Side-chain replacements in a minibinder against a Pontibacter collagen-like protein

The starting design is a 75-residue minibinder that rests several β-strands and a loop against a collagen-like protein from Pontibacter.

Target sequence: MVLAIALGHTACEGDEGPPGPAGAAGAQGPAGPAGPQGQPGESGAARVLDFSVDFEADTAGNYSTGINFAETENFDLTILDSDVVLVYALAGAIDDPEDPESSLLFWSPLPQTYNLEGGGTATYNYAYSRLFLFLFLQSGANLADFPALTDDQVFRLVVVPGDLLNGRKANPTVDLNNYEEVIKYYNIDDSVVRKIQVK

Starting binder sequence: SEVEENENAIIIRLDDRIFLIDLDNKWIYFFDEEKMRSIGSVKMSGAFVGYEITDDSVTAYFADGSSKTFDKDAQ

Computed backbone of the complex, before any changes:
């Protein structure tokens, strides 16, 4: 006696997360990286990481640094050839009017150009592959005079898997230069983001 | 050698040197791979049209007919 059950009714919804406010309960965010067992690198989910770097001049006076993904302690992300890497500079922070122990952070996309005191400009930019992130700070000015632009600079890395970009939800109407649009469209939880210091 | 490309850059790994051809900003950077710090950089003389890799060097070619060769051991 053989009973055949043909129940093929597992529909996975395309959009799962309603845009609920993040991190309301539990007031206290975890200190530092999440679980000790690294999250599986889900190829279908966008990922986010904060990092800080110092920029140093090369022999031509250009300021450049980077991340070797395989060799950087606590980086813990796998970047595929099909992934899109987006980098945002920390543009500002204000106290959260609804929670005075928290900050609201503002992120500006790279490339980003700033006017310098005394004239001229400085521009942050990046390039990437599956192995490296490179960061550049370029100016016609002597940036040795501007340690606030070279030292301990904070960025947010967002990795969007190619299948999210090539799916029907990867509609070209998302403005990748708008951080808030990106996190909302890709359902990124940025309520607690790991931060590393890159030496 | 290993080569990675996207629409914005060409990244060439040759021994302990990384040569980054930055197509957006028109610069070529030479990184020390261990420290991930630029050792030097050169502004492109014109529109980039191609490159060539040997065991010991990378050559970039430009639309004006010029080229620039970077020895992996140069400082």
């Amino acid at each position: 006696m053989v009973l055949a059950i043909a129940l093929g009714h597992t529909a996975c919804e395309g959009d799962e997360g309603p845009p609920g406010p993040a991190g309301a309960a539990g007031a206290q965010g975890p200190a530092g990286p999440a679980g000790p067992q690294g999250q599986p690198g889900e190829s279908g989910a966008a990922r986010v990481l904060d990092f800080s770097v110092d920029f140093e001049a090369d022999t031509a006076g250009n300021y450049s640094t980077g991340i070797n993904f395989a060799e950087t302690e606590n980086f813990d992300l796998t970047i595929l050839d099909s992934d899109v890497v987006l980098v945002y500079a920390l543009a500002g922070a204000i106290d959260d009017p609804e929670d005075p122990e928290s900050s609201l952070l503002f992120w500006s996309p790279l490339p980003q150009t700033y006017n310098l005191e005394g004239g001229g400009t400085a521009t942050y930019n990046y390039a990437y592959s599956r192995l490296f992130l490179f960061l550049f700070l370029q100016s016609g000015a002597n940036l040795a005079d501007f340690p606030a632009l070279t030292d301990d600079q904070v960025f947010r890395l967002v990795v969007v898997p190619g299948d999210l970009l090539n799916g029907r939800k990867a509609n070209p109407t998302v403005d990748l230069n708008n951080y808030e649009e990106v996190i909302k469209y890709y359902n990124i939880d940025d309520s607690v983001v790991r931060k590393i210091q890159v030496k | 050698s290993e080569v990675e490309e996207n629409e914005n850059a060409i990244i060439i790994r040759l021994d302990d040197r990384i040569f980054l051809i930055d197509l957006d900003n028109k610069w070529i950077y030479f990184f020390d791979e261990e420290k991930m710090r630029s050792i030097g950089s050169v502004k492109m003389s014109g529109a980039f049209v191609g490159y060539e890799i040997t065991d010991d060097s990378v050559t970039a070619y430009f639309a004006d007919g010029s080229s620039k060769t970077f020895d992996k051991d140069a400082q």

Binder Ile11, Ile18, Leu20, Tyr29, Phe31 and Met36 cover a row of target aromatics, Phe132, Phe134 and Phe136. Alongside, binder residues 37 to 41 make polar contacts with target Glu56, Asp58, Thr59 and Asn62. All structures and binding changes here are calculated from predicted interfaces, and none is measured. Each mutant of the binder is built from, and compared with, the best design so far, called the parent.

(1) p.Tyr29Asp is strongly disfavored by the calculation. The tyrosine packs against target Phe136 and hydrogen-bonds to target Gln138. Aspartate does neither and sits near target Asp58 in a shifted pose. Lost aromatic packing and charge repulsion probably both contribute.

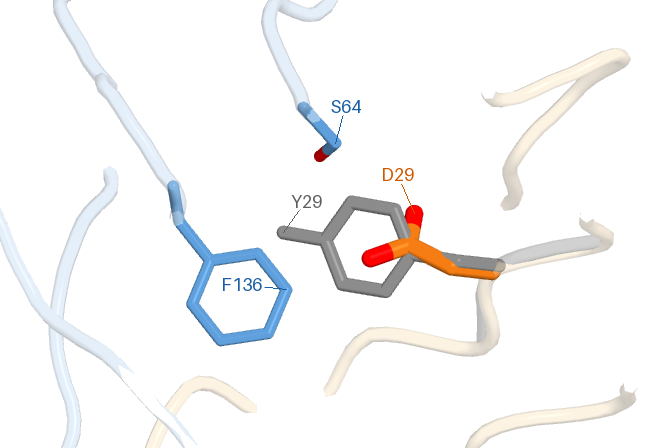
Close-up of p.Tyr29Asp with target Ser64 and Phe136, showing the old side chain in gray, the new one in orange and target residues in blue. In every panel, a dashed line is a polar contact in that particular model; some don't hold up in repeat predictions, and the text doesn't count them.

(2) With p.Glu33Asp, predicted binding is weaker. Glutamate lies against target Phe132, whereas aspartate, one methylene shorter, only grazes target Asn68. The binder moves, and its Glu4 loses contacts with target Ser129 and Arg130. Since the charge is unchanged, reach seems to matter here.

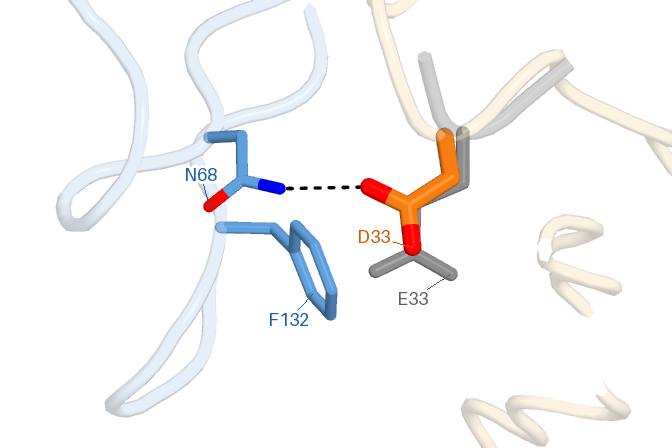
p.Glu33Asp beside target Asn68 and Phe132.

(3) p.Asn6Leu + p.Phe31Asn + p.Ile39Leu + p.Ser41Glu underperforms badly in silico, yielding no reliable binding mode. In the parent, Phe31 packs against target Ser64, Thr65 and Phe134, and Ser41 hydrogen-bonds to target Asp58 and Asn62. Losing the ring and placing an acid by that aspartate are plausible causes, though neither is isolated.

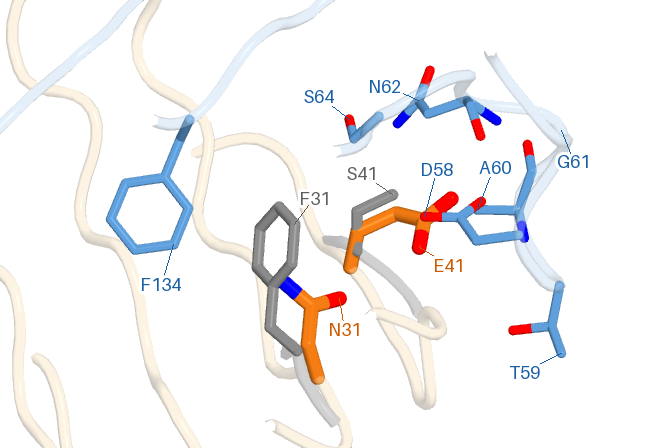
p.Ser41Glu and p.Phe31Asn near target Asp58, Asn62, Ser64 and Phe134.

(4) The modelled interaction gets stronger with p.Glu33Tyr. Tyrosine keeps the contact with target Phe132, extends over target Asn68 and Glu71, and adds a backbone hydrogen bond to Asn68. The broad ring apparently outweighs contacts that binder Glu4 and Tyr29 lose as the pose adjusts. This mutant becomes the parent.

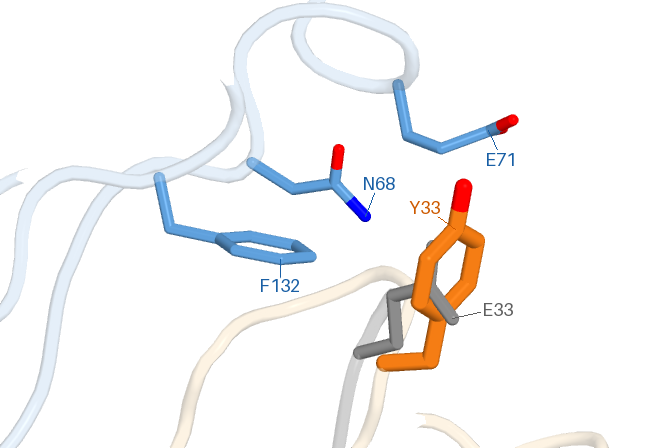
p.Glu33Tyr with target Asn68, Glu71 and Phe132.

(5) For p.Glu4Thr + p.Ile11His, the predicted effect is strongly negative, and the binder cannot be placed with confidence. Glu4 normally hydrogen-bonds to target Ser129 and touches target Leu131, while Ile11 rests on target Phe132 and Phe134. A polar imidazole may suit those rings poorly, but either replacement could be responsible.

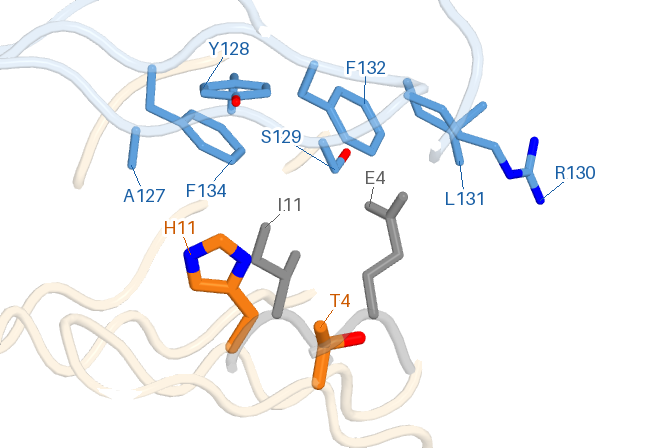
p.Ile11His and p.Glu4Thr near target Ser129, Leu131, Phe132 and Phe134.

(6) p.Gly40Thr outperforms the parent in silico. Glycine merely brushes target Asp58 and Thr59, whereas threonine hydrogen-bonds to Thr59. In the adjusted pose, binder Ile39 gains a backbone hydrogen bond to the same residue, and binder Tyr29 regains its bond to target Gln138. Threonine's preference for β-strands may also help. The replacement is carried forward.

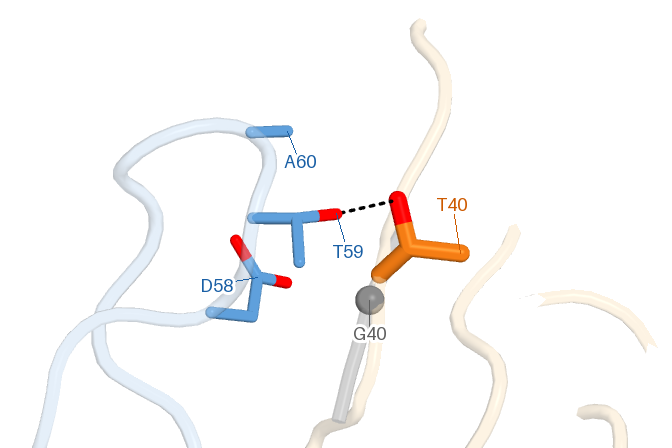
p.Gly40Thr alongside target Asp58, Thr59 and Ala60.

(7) Predicted binding is far weaker for p.Glu4Arg + p.Glu7Arg + p.Tyr29His + p.Ile39Lys, which has no dependable pose. Arginine at position 4 might be expected to suit nearby target Asp81, but any benefit is hidden. The set also removes the tyrosine from target Phe136 and puts a charge on the strand that bonds to target Thr59.

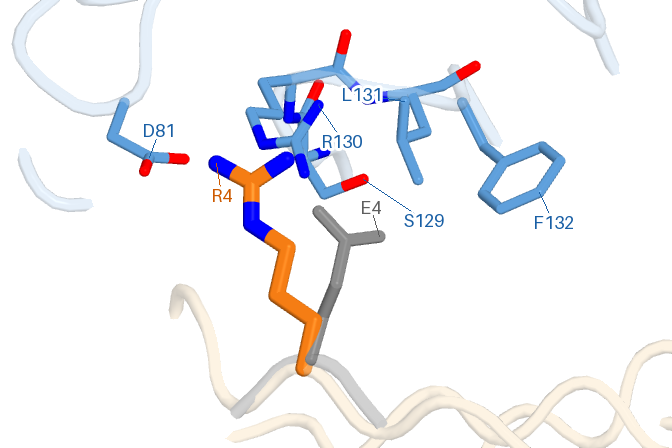
p.Glu4Arg near target Asp81, Ser129, Arg130 and Leu131.

(8) p.Glu4Gly + p.Tyr29His + p.Met36Gln + p.Ser38Asp is heavily disfavored by the calculation, and its placement is uncertain. The parent's Met36 nestles among target Gly66, Ile67, Asn68, Phe132 and Phe134, and its Ser38 hydrogen-bonds to target Asp58. Glutamine would make the first site more polar and aspartate could repel the second, although individual effects cannot be separated.

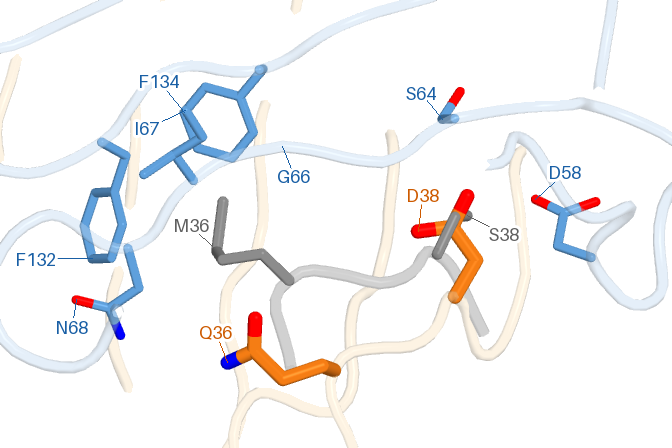
p.Met36Gln and p.Ser38Asp with target Asp58, Ser64, Ile67, Phe132 and Phe134.

(9) With p.Ile11Lys + p.Glu34Pro, the modelled interaction gets much weaker and no credible complex emerges. Proline removes an acid near target Glu71 but constrains the binder's loop. Lysine brings a charge to where isoleucine meets target Phe132 and Phe134. As in mutant 5, burying a polar group is a suspected cause.

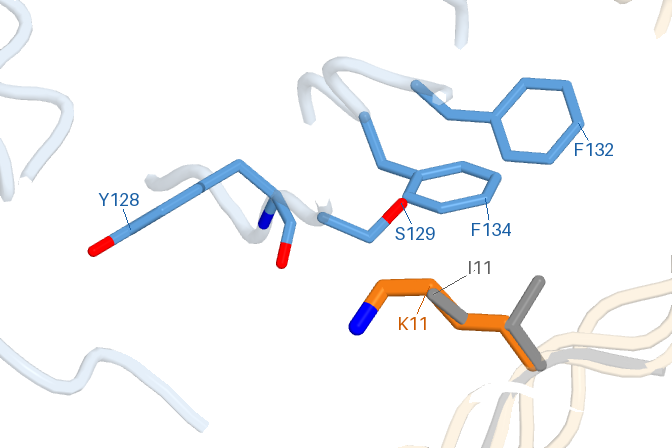
p.Ile11Lys facing target Phe132 and Phe134.

(10) p.Glu4Arg + p.Asn6Val + p.Asn8Met + p.Leu20Met has a large negative predicted effect. In the shifted pose, none of the first three new side chains holds a lasting target contact. Met20 retains target Phe136 but misses Phe134, and binder Ile11 leaves target Phe132 and Phe134. A few contacts gained elsewhere apparently cannot compensate for uncovering these rings.

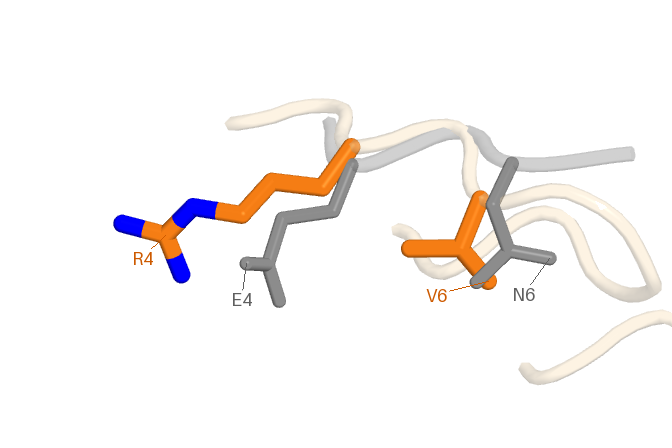
p.Glu4Arg and p.Asn6Val, with no target residue close enough to be drawn.

(11) p.Asn6Leu + p.Ala9Val + p.Ser38Pro + p.Phe70Leu is favored by the calculation. As the binder resettles, Leu6 packs against target Ser129 and Val9 against target Ala127, where the old residues made little or no contact. Pro38 trades serine's hydrogen bonds for packing on target Glu56, Asp58 and Ser64. Position 70 stays off the interface. Added nonpolar contact may explain the gain, which belongs to the set, and all four replacements are kept.

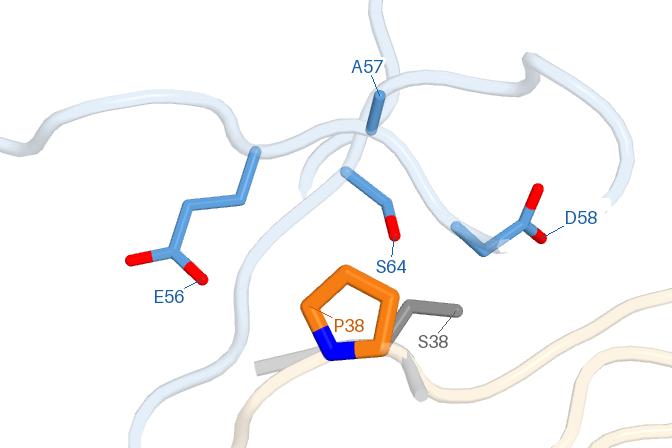
p.Ser38Pro against target Glu56, Asp58 and Ser64.

(12) Predicted binding is stronger with p.Trp27Met + p.Phe30Leu. Methionine only skims target Asn62, on which tryptophan packs, and position 30 has no stable target contact in either form. Elsewhere, binder Tyr33 engages target Asn68 and Glu71 more fully, while hydrogen bonds to target Gln138 disappear. The local contacts do not explain the gain, which may be indirect. The pair enters the parent.

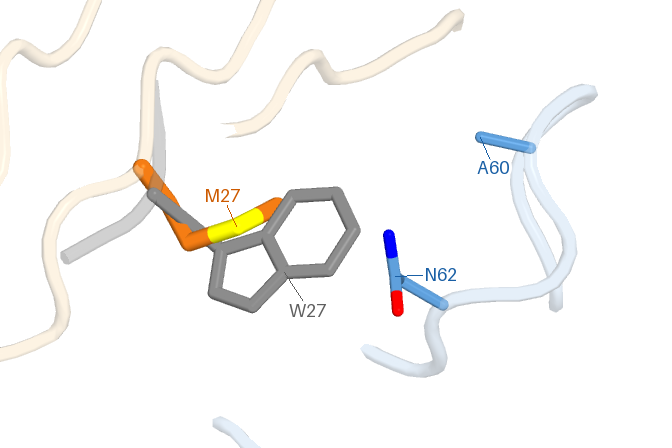
p.Trp27Met near target Ala60 and Asn62.

(13) p.Tyr33Leu underperforms in silico. Leucine still touches target Phe132 but gives up the packing on target Asn68 and Glu71 and the backbone hydrogen bond to Asn68. Taken with the glutamate and aspartate results, this suggests that the position rewards a side chain large enough to span all three target residues, beyond being hydrophobic.

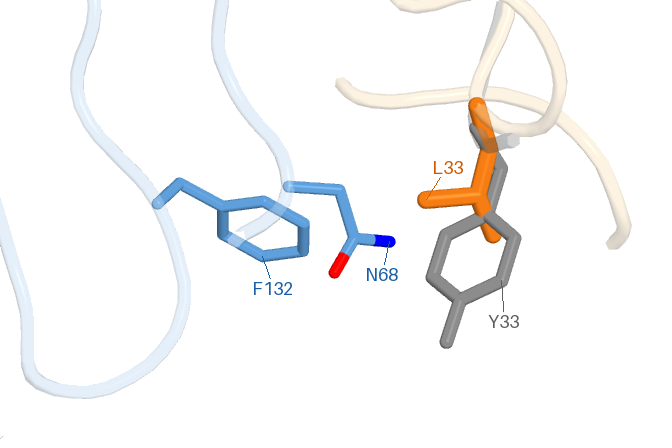
p.Tyr33Leu beside target Asn68 and Phe132.

(14) The predicted effect of p.Leu20Ala is negative. Leucine bridges target Phe134 and Phe136, while alanine reaches only Phe134. Binder Tyr33 also slips off target Asn68 and Glu71. Methionine in mutant 10 likewise touches just one ring, consistent with a preference for covering both.

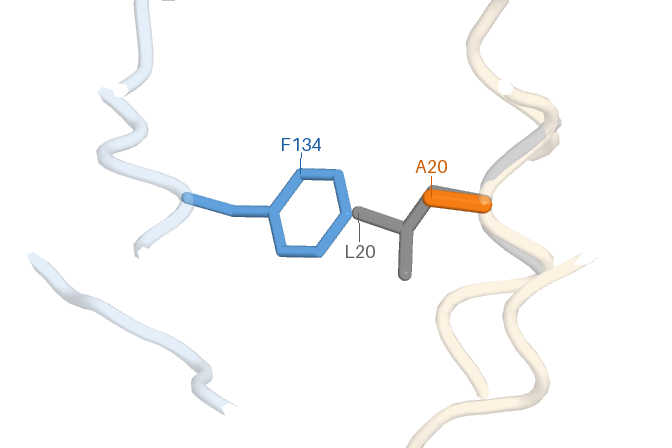
p.Leu20Ala next to target Phe134.

(15) p.Glu4Arg + p.Leu20Ile + p.Arg37Met + p.Ser41Ile makes the modelled interaction far weaker, leaving the binding mode unresolved. Methionine cannot reproduce Arg37's salt bridge to target Glu56, and Ile41 lacks serine's hydroxyl for bonding near target Asp58 and Asn62. Contacts at positions 4 and 20 are also at stake, so no single cause can be assigned.

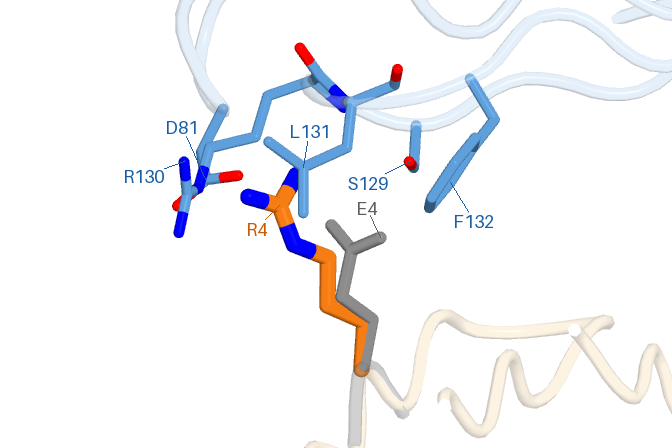
p.Glu4Arg among target Asp81, Ser129, Arg130 and Leu131.

(16) p.Ile18Lys + p.Arg37Lys + p.Pro38Ile + p.Ile39Phe greatly underperforms in silico, without a trustworthy pose. Lysine at position 18 introduces charge where isoleucine covers target Phe132 and Phe134. The other replacements preserve the positive charge at 37 but reshape the segment facing target Glu56, Thr59 and Ser64. Either disturbance could account for the loss.

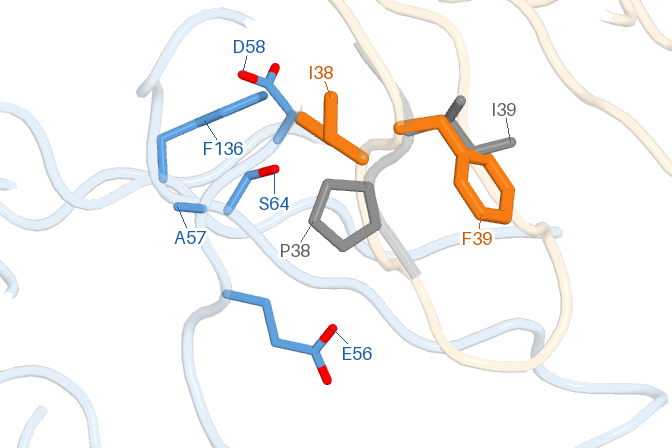
p.Pro38Ile and p.Ile39Phe near target Glu56, Asp58, Ser64 and Phe136.

(17) With p.Asn25Thr, predicted binding is essentially unchanged. Although the pose shifts, both small polar side chains make only glancing contact with target Gln138, suggesting that little depends on the choice between them. The parent is retained.

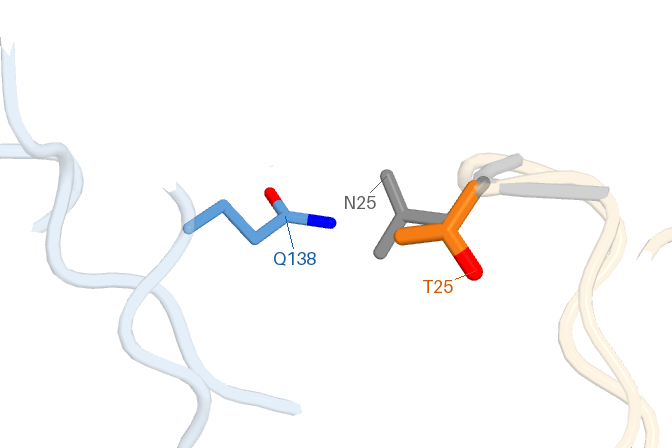
p.Asn25Thr near target Gln138.

(18) p.Glu34Lys is about neutral in the calculation. Glutamate lies close to the similarly charged target Glu71, and lysine packs against that residue without forming a salt bridge. Removing the apparent repulsion brings no clear benefit, perhaps because water screens the charges at this loop. The parent again stands.

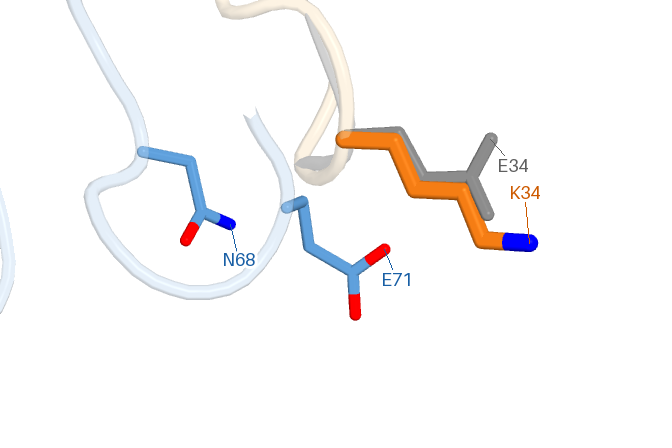
p.Glu34Lys with target Asn68 and Glu71.

The best design overall is mutant 12, which carries p.Asn6Leu + p.Ala9Val + p.Trp27Met + p.Phe30Leu + p.Glu33Tyr + p.Ser38Pro + p.Gly40Thr + p.Phe70Leu. Its predicted binding is far stronger than that of the starting design, and its interface is modelled with confidence.

Final binder sequence: SEVEELENVIIIRLDDRIFLIDLDNKMIYLFDYEKMRPITSVKMSGAFVGYEITDDSVTAYFADGSSKTLDKDAQ

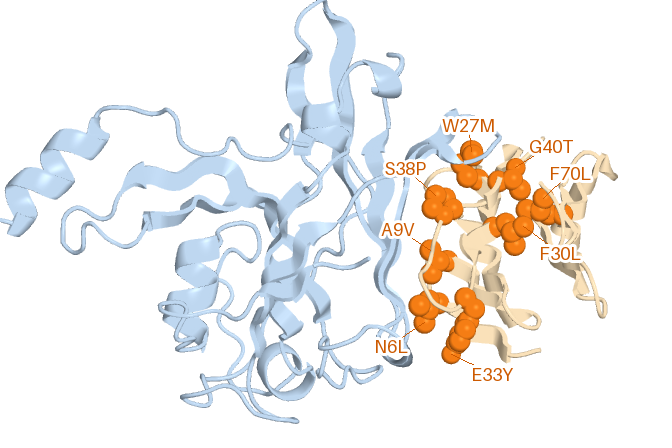
The final complex, with the target in pale blue, the binder in pale orange and side chains that differ from the start as orange spheres.

The predictions favor a binder that covers target Phe132, Phe134 and Phe136 with hydrophobic side chains: isoleucines at 11 and 18, leucine at 20, methionine at 36, and aromatics at 29 and 31. They also favor tyrosine at 33, reaching from target Phe132 to Asn68 and Glu71. Along the polar edge, the preferred design pairs binder Arg37 with target Glu56, the Ile39 backbone and Thr40 with target Thr59, and Ser41 with target Asp58 and Asn62. Of these polar contacts, only Thr40 is tested alone.

The calculations argue against shortening binder residues 20 or 33, or putting aspartate at 29. Less directly, because the evidence comes from combined replacements, they discourage polar or charged groups over the target's phenylalanines and additional acids near target Asp58.